Antibody Fv against a bacterial HxlR-type HTH domain: reading the side-chain chemistry of a mixed helical site

The chemical problem here is a surface that is greasy and charged at once. The site is mostly helical, with leucines, valines and aromatic rings set among arginine, glutamate and histidine, plus a short loop at one edge. A binder has to cover the apolar parts without burying a charge that has no partner, and it has to meet each charge with something that suits it. The open question is which of its loop positions do that work, and with what side chains.

The target is an HTH hxlR-type domain-containing protein from Bacteria, and proteins of this family are typically DNA-binding transcription regulators. All the structures and all the verdicts below are a prediction model's opinion of the interface, and nothing here has been measured in a lab.

Target sequence: MKAEAEKDERLTCEVETTLKVIGGRWKVLIIRELLSGIKRFGELQRALPGITQKMLTQQLREMEEDGIIHRQVYAQIPPKVEYSLTPLGVSLQPILHAMHEWAVKHYYQTNINQKSQVEPI

Starting Fv, heavy chain then light chain: VH: EVKLEESGGGLVQAGGSMKLSCVASGFILSIYTMNWVRQSPEKGLEWVAEIKDKRYNYATHYAESVKGRFSISRDDSRSTVYLQMNNLRAEDTGIYYCTRESPYSANGMVYWGQGTSVTVSS VL: DIVLTQSPASLAVSPGQRATISCRPSESLSPAQALFLNWFQQKPGQPPKLLIYAASSLHSGVPARFTGSGSGTDFSLNIHPMEEDDIAMYFCQQHRNNVITFGGGTKLEIK

Numbering runs sequentially along each chain, so it won't match the usual antibody schemes. Binder residues carry H: or L:, and target residues are called target residues.

In the starting model, H:Y104 in CDR-H3 lies against target R32, L35, L96, H97 and H100. H:Y56 in CDR-H2 hydrogen-bonds to target E33, H:I28 in CDR-H1 rests on target Y108, and H:R55 sits near target R32, two positive charges close together. The light chain adds mostly apolar contacts, such as L:F36 against target L35, S36 and G37.

The first mutant carries H:I28L and H:I31G in CDR-H1 plus H:Y56L in CDR-H2. Computed binding goes up, and this becomes the incumbent. H:L28 now reaches target Y107 as well as Y108, the backbone of H:G31 hydrogen-bonds to target H100, and H:L56 trades the old contact with target E33 for one against target R32. The whole pose moves, and H:D53 gains a salt bridge with target R32. A plausible reason is that leucine suits the apolar parts of this surface, but the three substitutions came together and none can be credited alone.

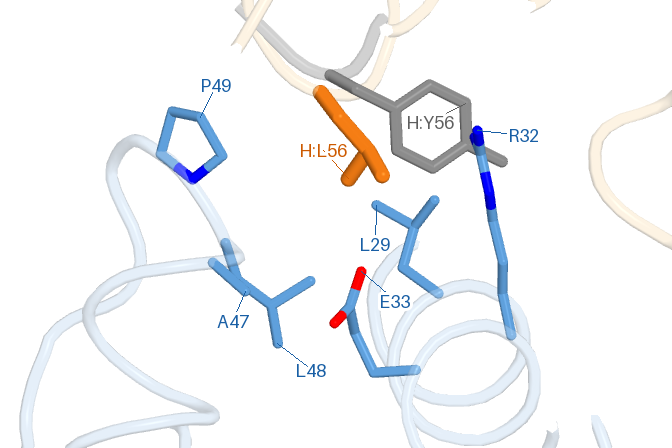
H:Y56L, with the old side chain in gray, the new one in orange and target residues L29, R32, E33, A47, L48 and P49 in blue. Here and below, any dashes link polar atoms that lie close in one sampled model; a bond that most other predictions lack is treated as absent in the text.

Next come H:F27M in CDR-H1, H:L56Y in CDR-H2 and H:Y104E in CDR-H3. Computed binding goes down sharply, so the incumbent stays. In the incumbent, H:Y104 touches target V28, R32, L96, H97 and H100, its side chain hydrogen-bonds to the backbone of target V28, and its own backbone hydrogen-bonds to target Q93. The model can't place this mutant with any confidence, so there are no new contacts to read. Putting a charged glutamate where an aromatic ring was is a likely contributor, though the trial doesn't separate the three.

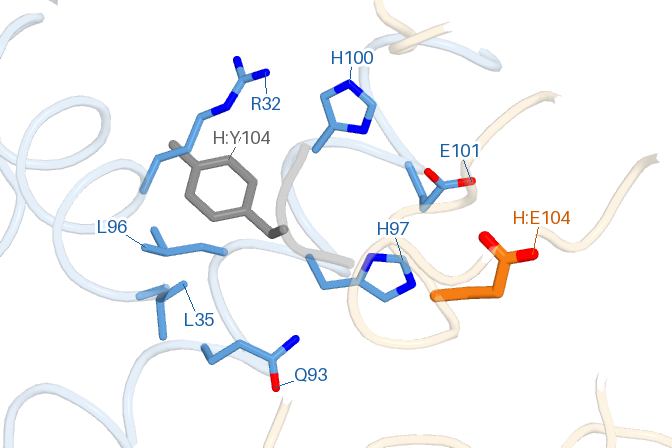
H:Y104E, shown with target residues R32, L35, Q93, L96, H97, H100 and E101.

H:L56E is a single substitution in CDR-H2. It sends computed binding down by a large margin, and the incumbent is kept. H:L56 rests against target R32, and the model has no trustworthy placement for the glutamate version. Opposite charge to target R32 might look attractive, but target E33 is next door, and its repulsion, along with the lost apolar bulk, may outweigh that.

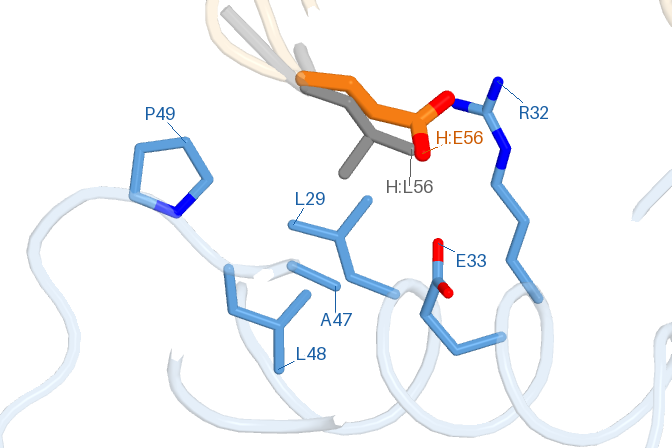
H:L56E, shown with target residues L29, R32, E33, A47, L48 and P49.

Another triple mutant has H:D53S in CDR-H2, H:Y104S in CDR-H3 and L:F36Y in CDR-L1. Again there is a steep drop in computed binding, and the incumbent holds. Before the change, H:D53 forms a salt bridge with target R32, H:Y104 makes its broad set of contacts, and L:F36 lies on target L35. The mutant's pose is too uncertain to compare. Serine can't pair with an arginine's charge as aspartate does, nor fill a tyrosine's space, so both heavy-chain changes are suspects, but the cause isn't isolated.

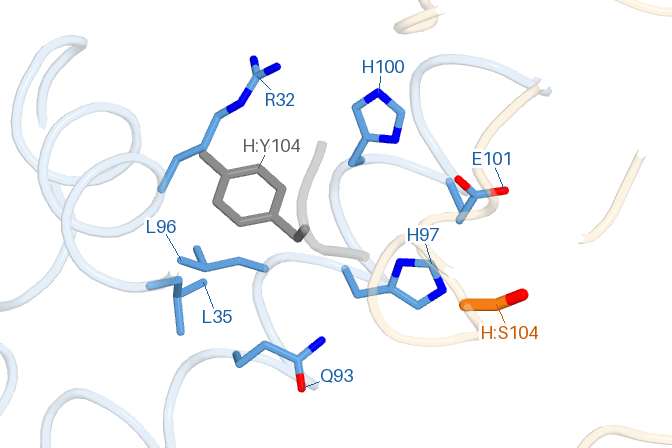
H:Y104S, shown with target residues R32, L35, Q93, L96, H97, H100 and E101.

The mutant with H:N57F in CDR-H2, H:Y104D in CDR-H3 and L:N97D in CDR-L3 also falls far below the incumbent in computed binding, and isn't carried forward. This time there are contacts to read. H:F57 covers target L48 and P49, where H:N57 had only P49. H:D104 keeps just target H97, and L:D97 loses the backbone-to-backbone hydrogen bond with target S36. The extra contact from phenylalanine evidently doesn't make up for the rest, and the small, charged aspartate at H:104 is probably a large part of the loss.

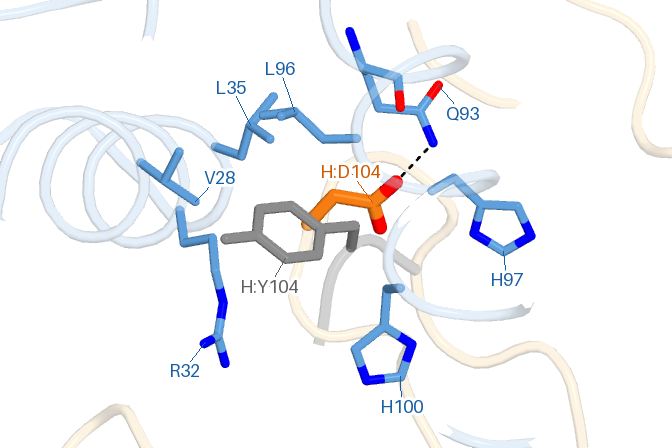
H:Y104D, shown with target residues V28, R32, L35, Q93, L96, H97 and H100.

H:Y104R tests the same CDR-H3 position alone. Computed binding drops heavily, and the incumbent remains. Arginine is long enough to reach across the site, but the model offers no reliable pose for it. The tyrosine it replaces sits against target R32, so a second positive charge there is likely to be unwelcome.

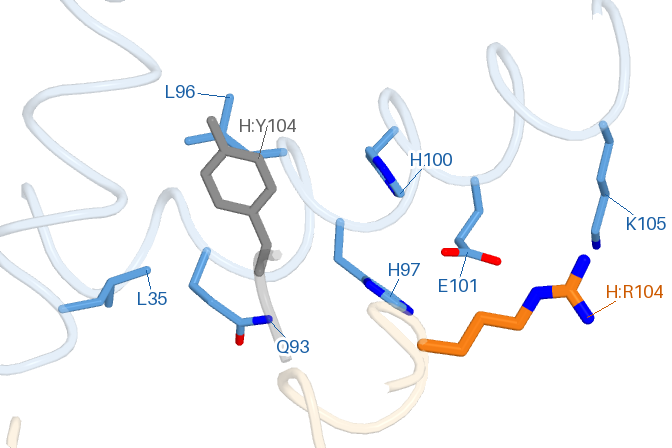
H:Y104R, shown with target residues L35, Q93, L96, H97, H100, E101 and K105.

Now H:L28I in CDR-H1 is paired with H:S105I in CDR-H3. The result is much weaker computed binding, and no change of incumbent. H:I28 keeps target Y108 but gives up Y107, while H:I105 gains contact with target H97. The pose moves too: H:D53 loses its salt bridge with target R32, and H:R55 picks up one with target E33. The lost charge pairing may matter more than the added apolar contact, but which substitution causes the shift can't be told.

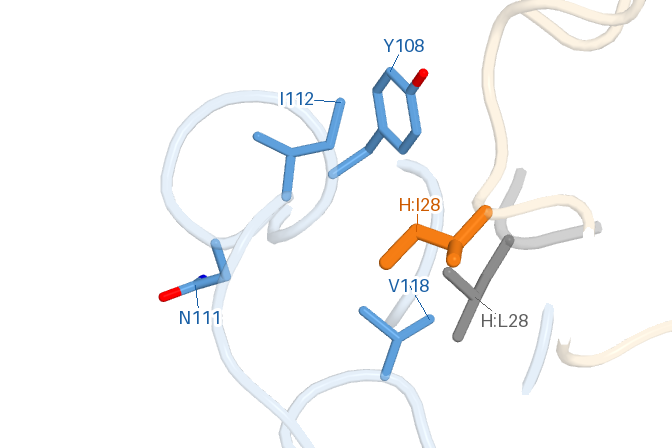
H:L28I, shown with target residues Y108, N111, I112 and V118.

H:T33S in CDR-H1 and H:S105T in CDR-H3 look like mild changes, each keeping a hydroxyl. Even so, computed binding falls a long way, and the incumbent survives. H:T33 hydrogen-bonds to target R32, while H:S105 only grazes target Q93. The mutant has no dependable pose, so the contacts don't explain why two such small edits cost so much.

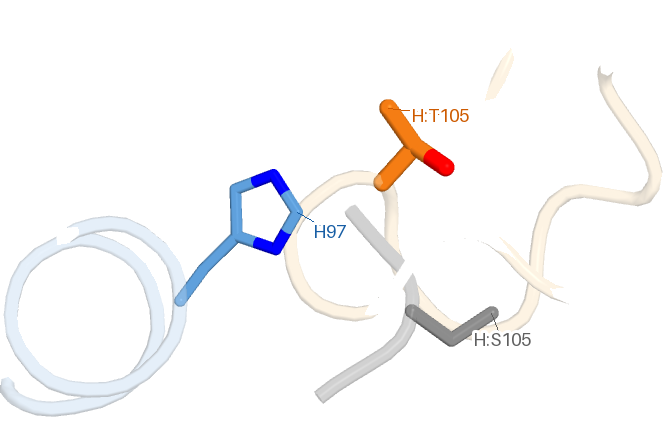
H:S105T, shown with target residue H97.

H:Y104W, a lone substitution in CDR-H3, swaps one aromatic for a larger one. Computed binding goes down severely, and the incumbent stands. The model isn't sure where this mutant sits. Tryptophan is aromatic but bulkier and lacks tyrosine's hydroxyl, which suggests that a ring alone isn't enough here and that size counts.

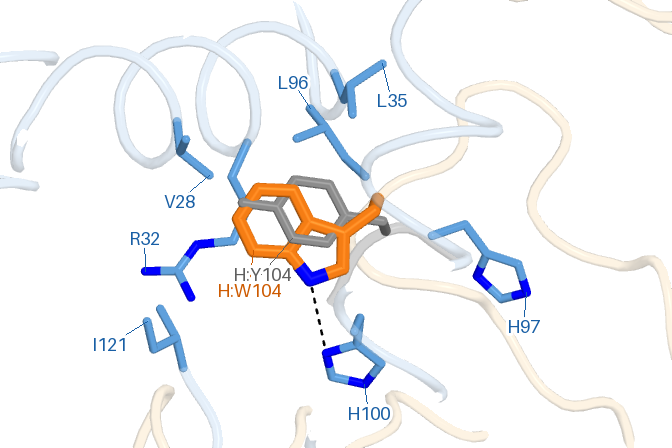
H:Y104W, shown with target residues V28, R32, L35, L96, H97, H100 and I121.

H:Y104F is the narrowest test of that tyrosine, since it removes only the hydroxyl. Computed binding goes down, clearly but less drastically than with the other replacements at this position, and the incumbent stays. H:F104 still touches target V28, R32, L96, H97 and H100, and its backbone still bonds to target Q93. What disappears is the side-chain hydrogen bond to the backbone of target V28, and that is the likeliest reason for the drop. A new hydrogen bond from L:N98 to target S36 doesn't offset it.

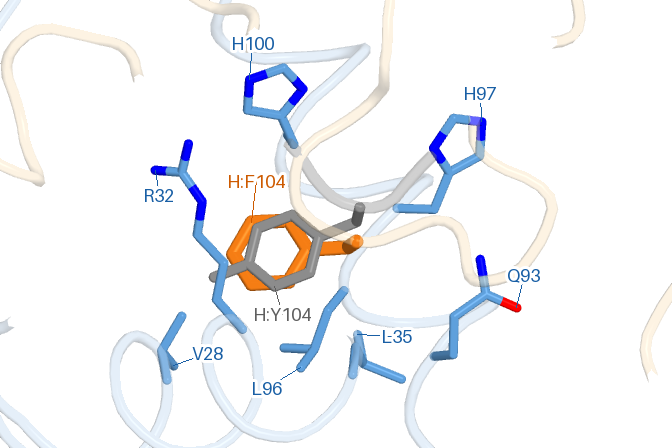
H:Y104F, shown with target residues V28, R32, L35, Q93, L96, H97 and H100.

H:S102A, also in CDR-H3, takes away another hydroxyl. Computed binding goes up, and this mutant is the new incumbent. The residue makes only slight contact before (target H97, H100 and E101) and after (H97 and E101), while the neighboring H:S105 now settles against target H97. H:S102 had no hydrogen bond to the target, so dropping an unpaired polar group may help, though the contacts themselves show little.

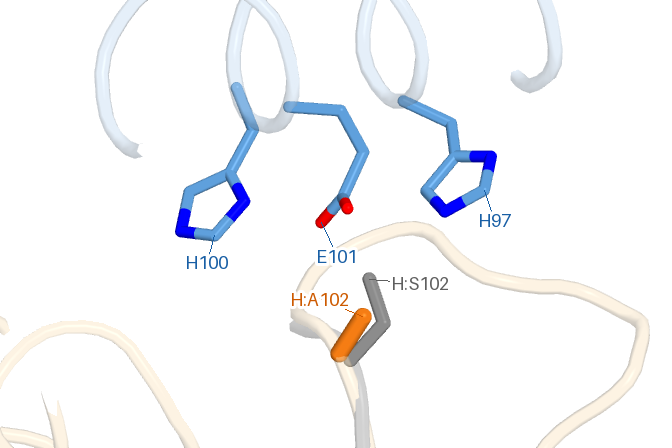
H:S102A, shown with target residues H97, H100 and E101.

The following mutant combines H:L28Y in CDR-H1 with H:A102S and H:S105I in CDR-H3. Computed binding plunges, and the incumbent is retained. H:Y28 loses target Y108 and just brushes N111. H:S102 does hydrogen-bond to target H97 this time, and H:I105 keeps its contact with H97. The binder shifts, the backbone hydrogen bond from H:G31 to target H100 goes, and H:R55 ends up near both target R32 and E33. Tyrosine may simply be too large or too polar for the place leucine fills, but three changes share the blame.

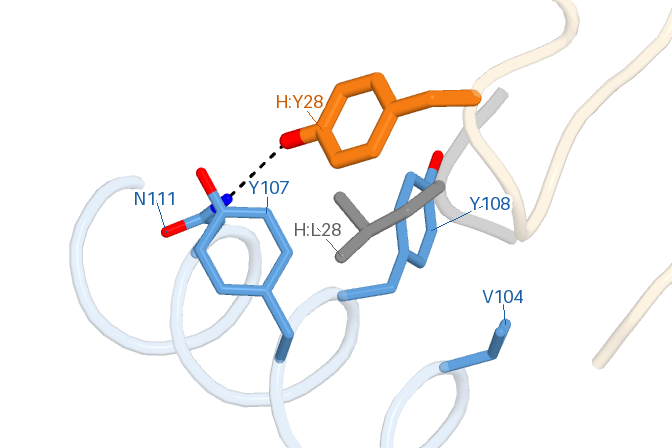
H:L28Y, shown with target residues V104, Y107, Y108 and N111.

H:L56P returns to CDR-H2 as a single change. It lowers computed binding, and the incumbent isn't replaced. The proline makes only faint contact with target R32, E33, A47 and P49, where leucine sat firmly on R32. Two neighbors suffer as well: H:T33 loses its hydrogen bond to target R32, and H:N57 leaves target P49. Proline is smaller and more rigid than leucine, which probably leaves this patch less well covered.

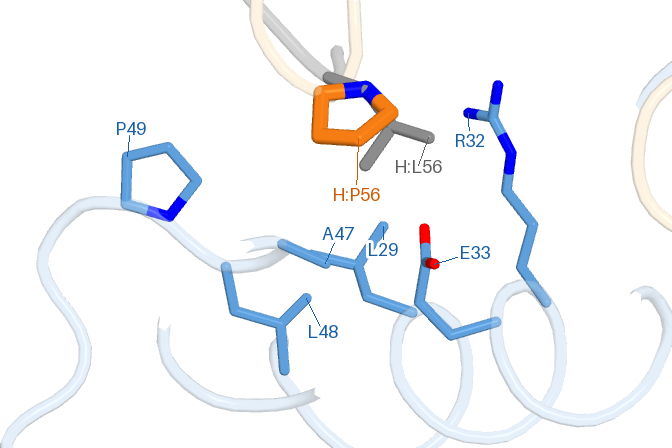
H:L56P, shown with target residues L29, R32, E33, A47, L48 and P49.

H:T33E in CDR-H1 and H:R55T in CDR-H2 both alter the charge facing target R32. Computed binding goes up, and the pair is carried forward as the incumbent. H:E33 replaces threonine's hydrogen bond with a salt bridge to target R32, and H:T55 rests on target L29 where the arginine had barely met R32 and P49. H:K52 is also no longer crowding target R32 with like charge. Adding a negative charge and removing a positive one beside an arginine is sound electrostatics, but the two effects aren't separated.

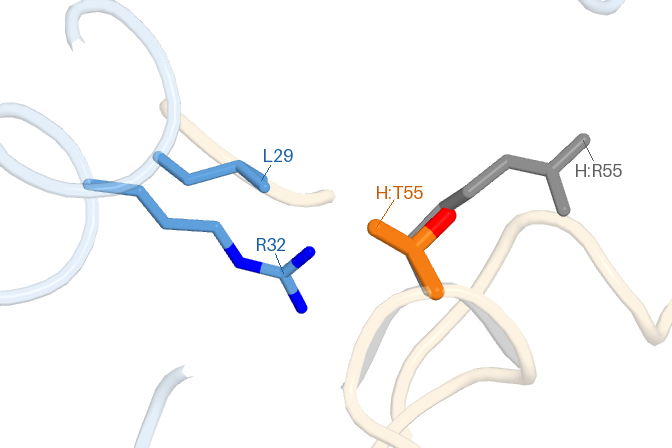
H:R55T, shown with target residues L29 and R32.

With H:L56D in CDR-H2 and L:R96H in CDR-L3, computed binding goes down, and the incumbent keeps its place. H:D56 does form a salt bridge with target R32, but it also sits near target E33, negative beside negative. H:T55 moves from target L29 to R32, and H:N57 loses P49. L:H96, like the arginine before it, has only marginal contact, near target S36 and G37. The gain in charge pairing seems not to pay for the repulsion and the lost apolar contact, although the light-chain change can't be ruled out.

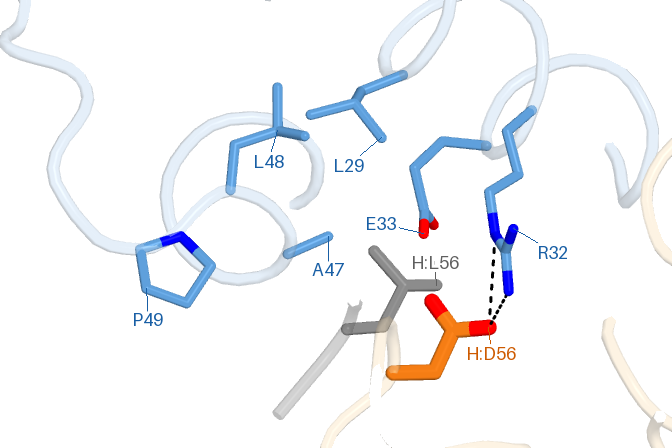
H:L56D, shown with target residues L29, R32, E33, A47, L48 and P49.

The last mutant joins H:G31P in CDR-H1 with H:Y104F and H:S105T in CDR-H3. Computed binding goes down, and the incumbent stays. H:P31 keeps the backbone hydrogen bond to target H100 and adds contact with V104 and Y108, and H:T105 still lies on target H97. Against that, H:F104 again lacks the side-chain bond to the backbone of target V28, and H:Y32 loses its hydrogen bond to target E101. The missing tyrosine hydroxyl fits the earlier single test, but it isn't isolated here.

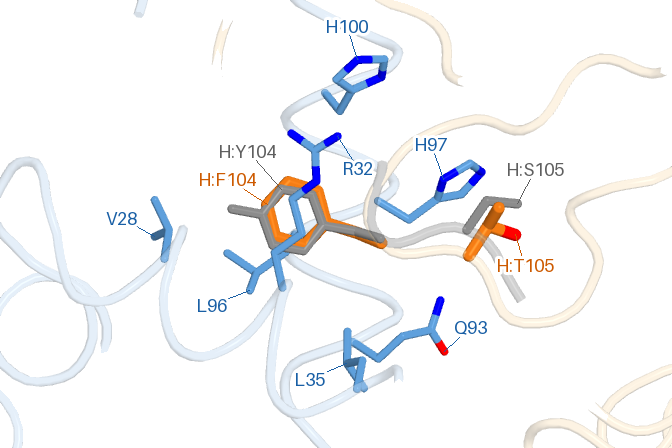
H:Y104F and H:S105T, shown with target residues V28, R32, L35, Q93, L96, H97 and H100.

The best design overall is therefore the H:T33E plus H:R55T mutant, which also carries H:I28L, H:I31G, H:Y56L and H:S102A. Its computed binding is far above the starting design's, and the model is confident of its interface.

Final Fv, heavy chain then light chain: VH: EVKLEESGGGLVQAGGSMKLSCVASGFLLSGYEMNWVRQSPEKGLEWVAEIKDKTLNYATHYAESVKGRFSISRDDSRSTVYLQMNNLRAEDTGIYYCTREAPYSANGMVYWGQGTSVTVSS VL: DIVLTQSPASLAVSPGQRATISCRPSESLSPAQALFLNWFQQKPGQPPKLLIYAASSLHSGVPARFTGSGSGTDFSLNIHPMEEDDIAMYFCQQHRNNVITFGGGTKLEIK

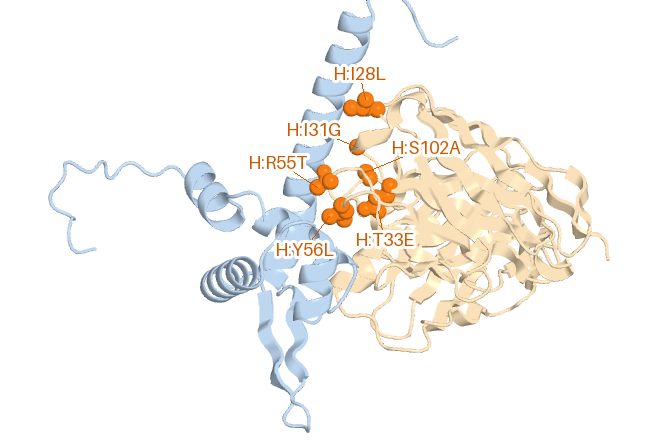
The whole final complex, with the target in pale blue, the binder in pale orange and the side chains that differ from the start as orange spheres.

So what does this target want from a binder? The predictions favor a tyrosine at H:104 above all. It covers target V28, R32, L96 and H97 and bonds to the V28 backbone. Arginine, tryptophan and phenylalanine each do worse there on their own, phenylalanine least badly, and the mutants that include glutamate, serine or aspartate fall sharply too.

Around target R32, they favor negative charge from H:D53 and H:E33, with no arginine at H:55, though the evidence for H:E33 and H:T55 comes from one joint change. Negative charge isn't welcome everywhere nearby. At H:56, close to target E33, leucine is preferred: glutamate and proline each lose alone, and aspartate loses in company.

At H:28, leucine against target Y107 and Y108 looks best, but isoleucine and tyrosine were only tried alongside other changes. At H:102, alanine beats serine in a clean single test. H:S105 is best left alone for now, since every mutant with isoleucine or threonine there does worse, always with other substitutions present. The light chain's contacts with target L35, S36 and V90 are worth keeping, but no light-chain position was tested by itself.

In short, the predictions favor keeping the central tyrosine, meeting target R32 with acids from H:33 and H:53, covering the CDR-H2 edge with leucine, and avoiding extra positive charge near R32 or negative charge beside E33.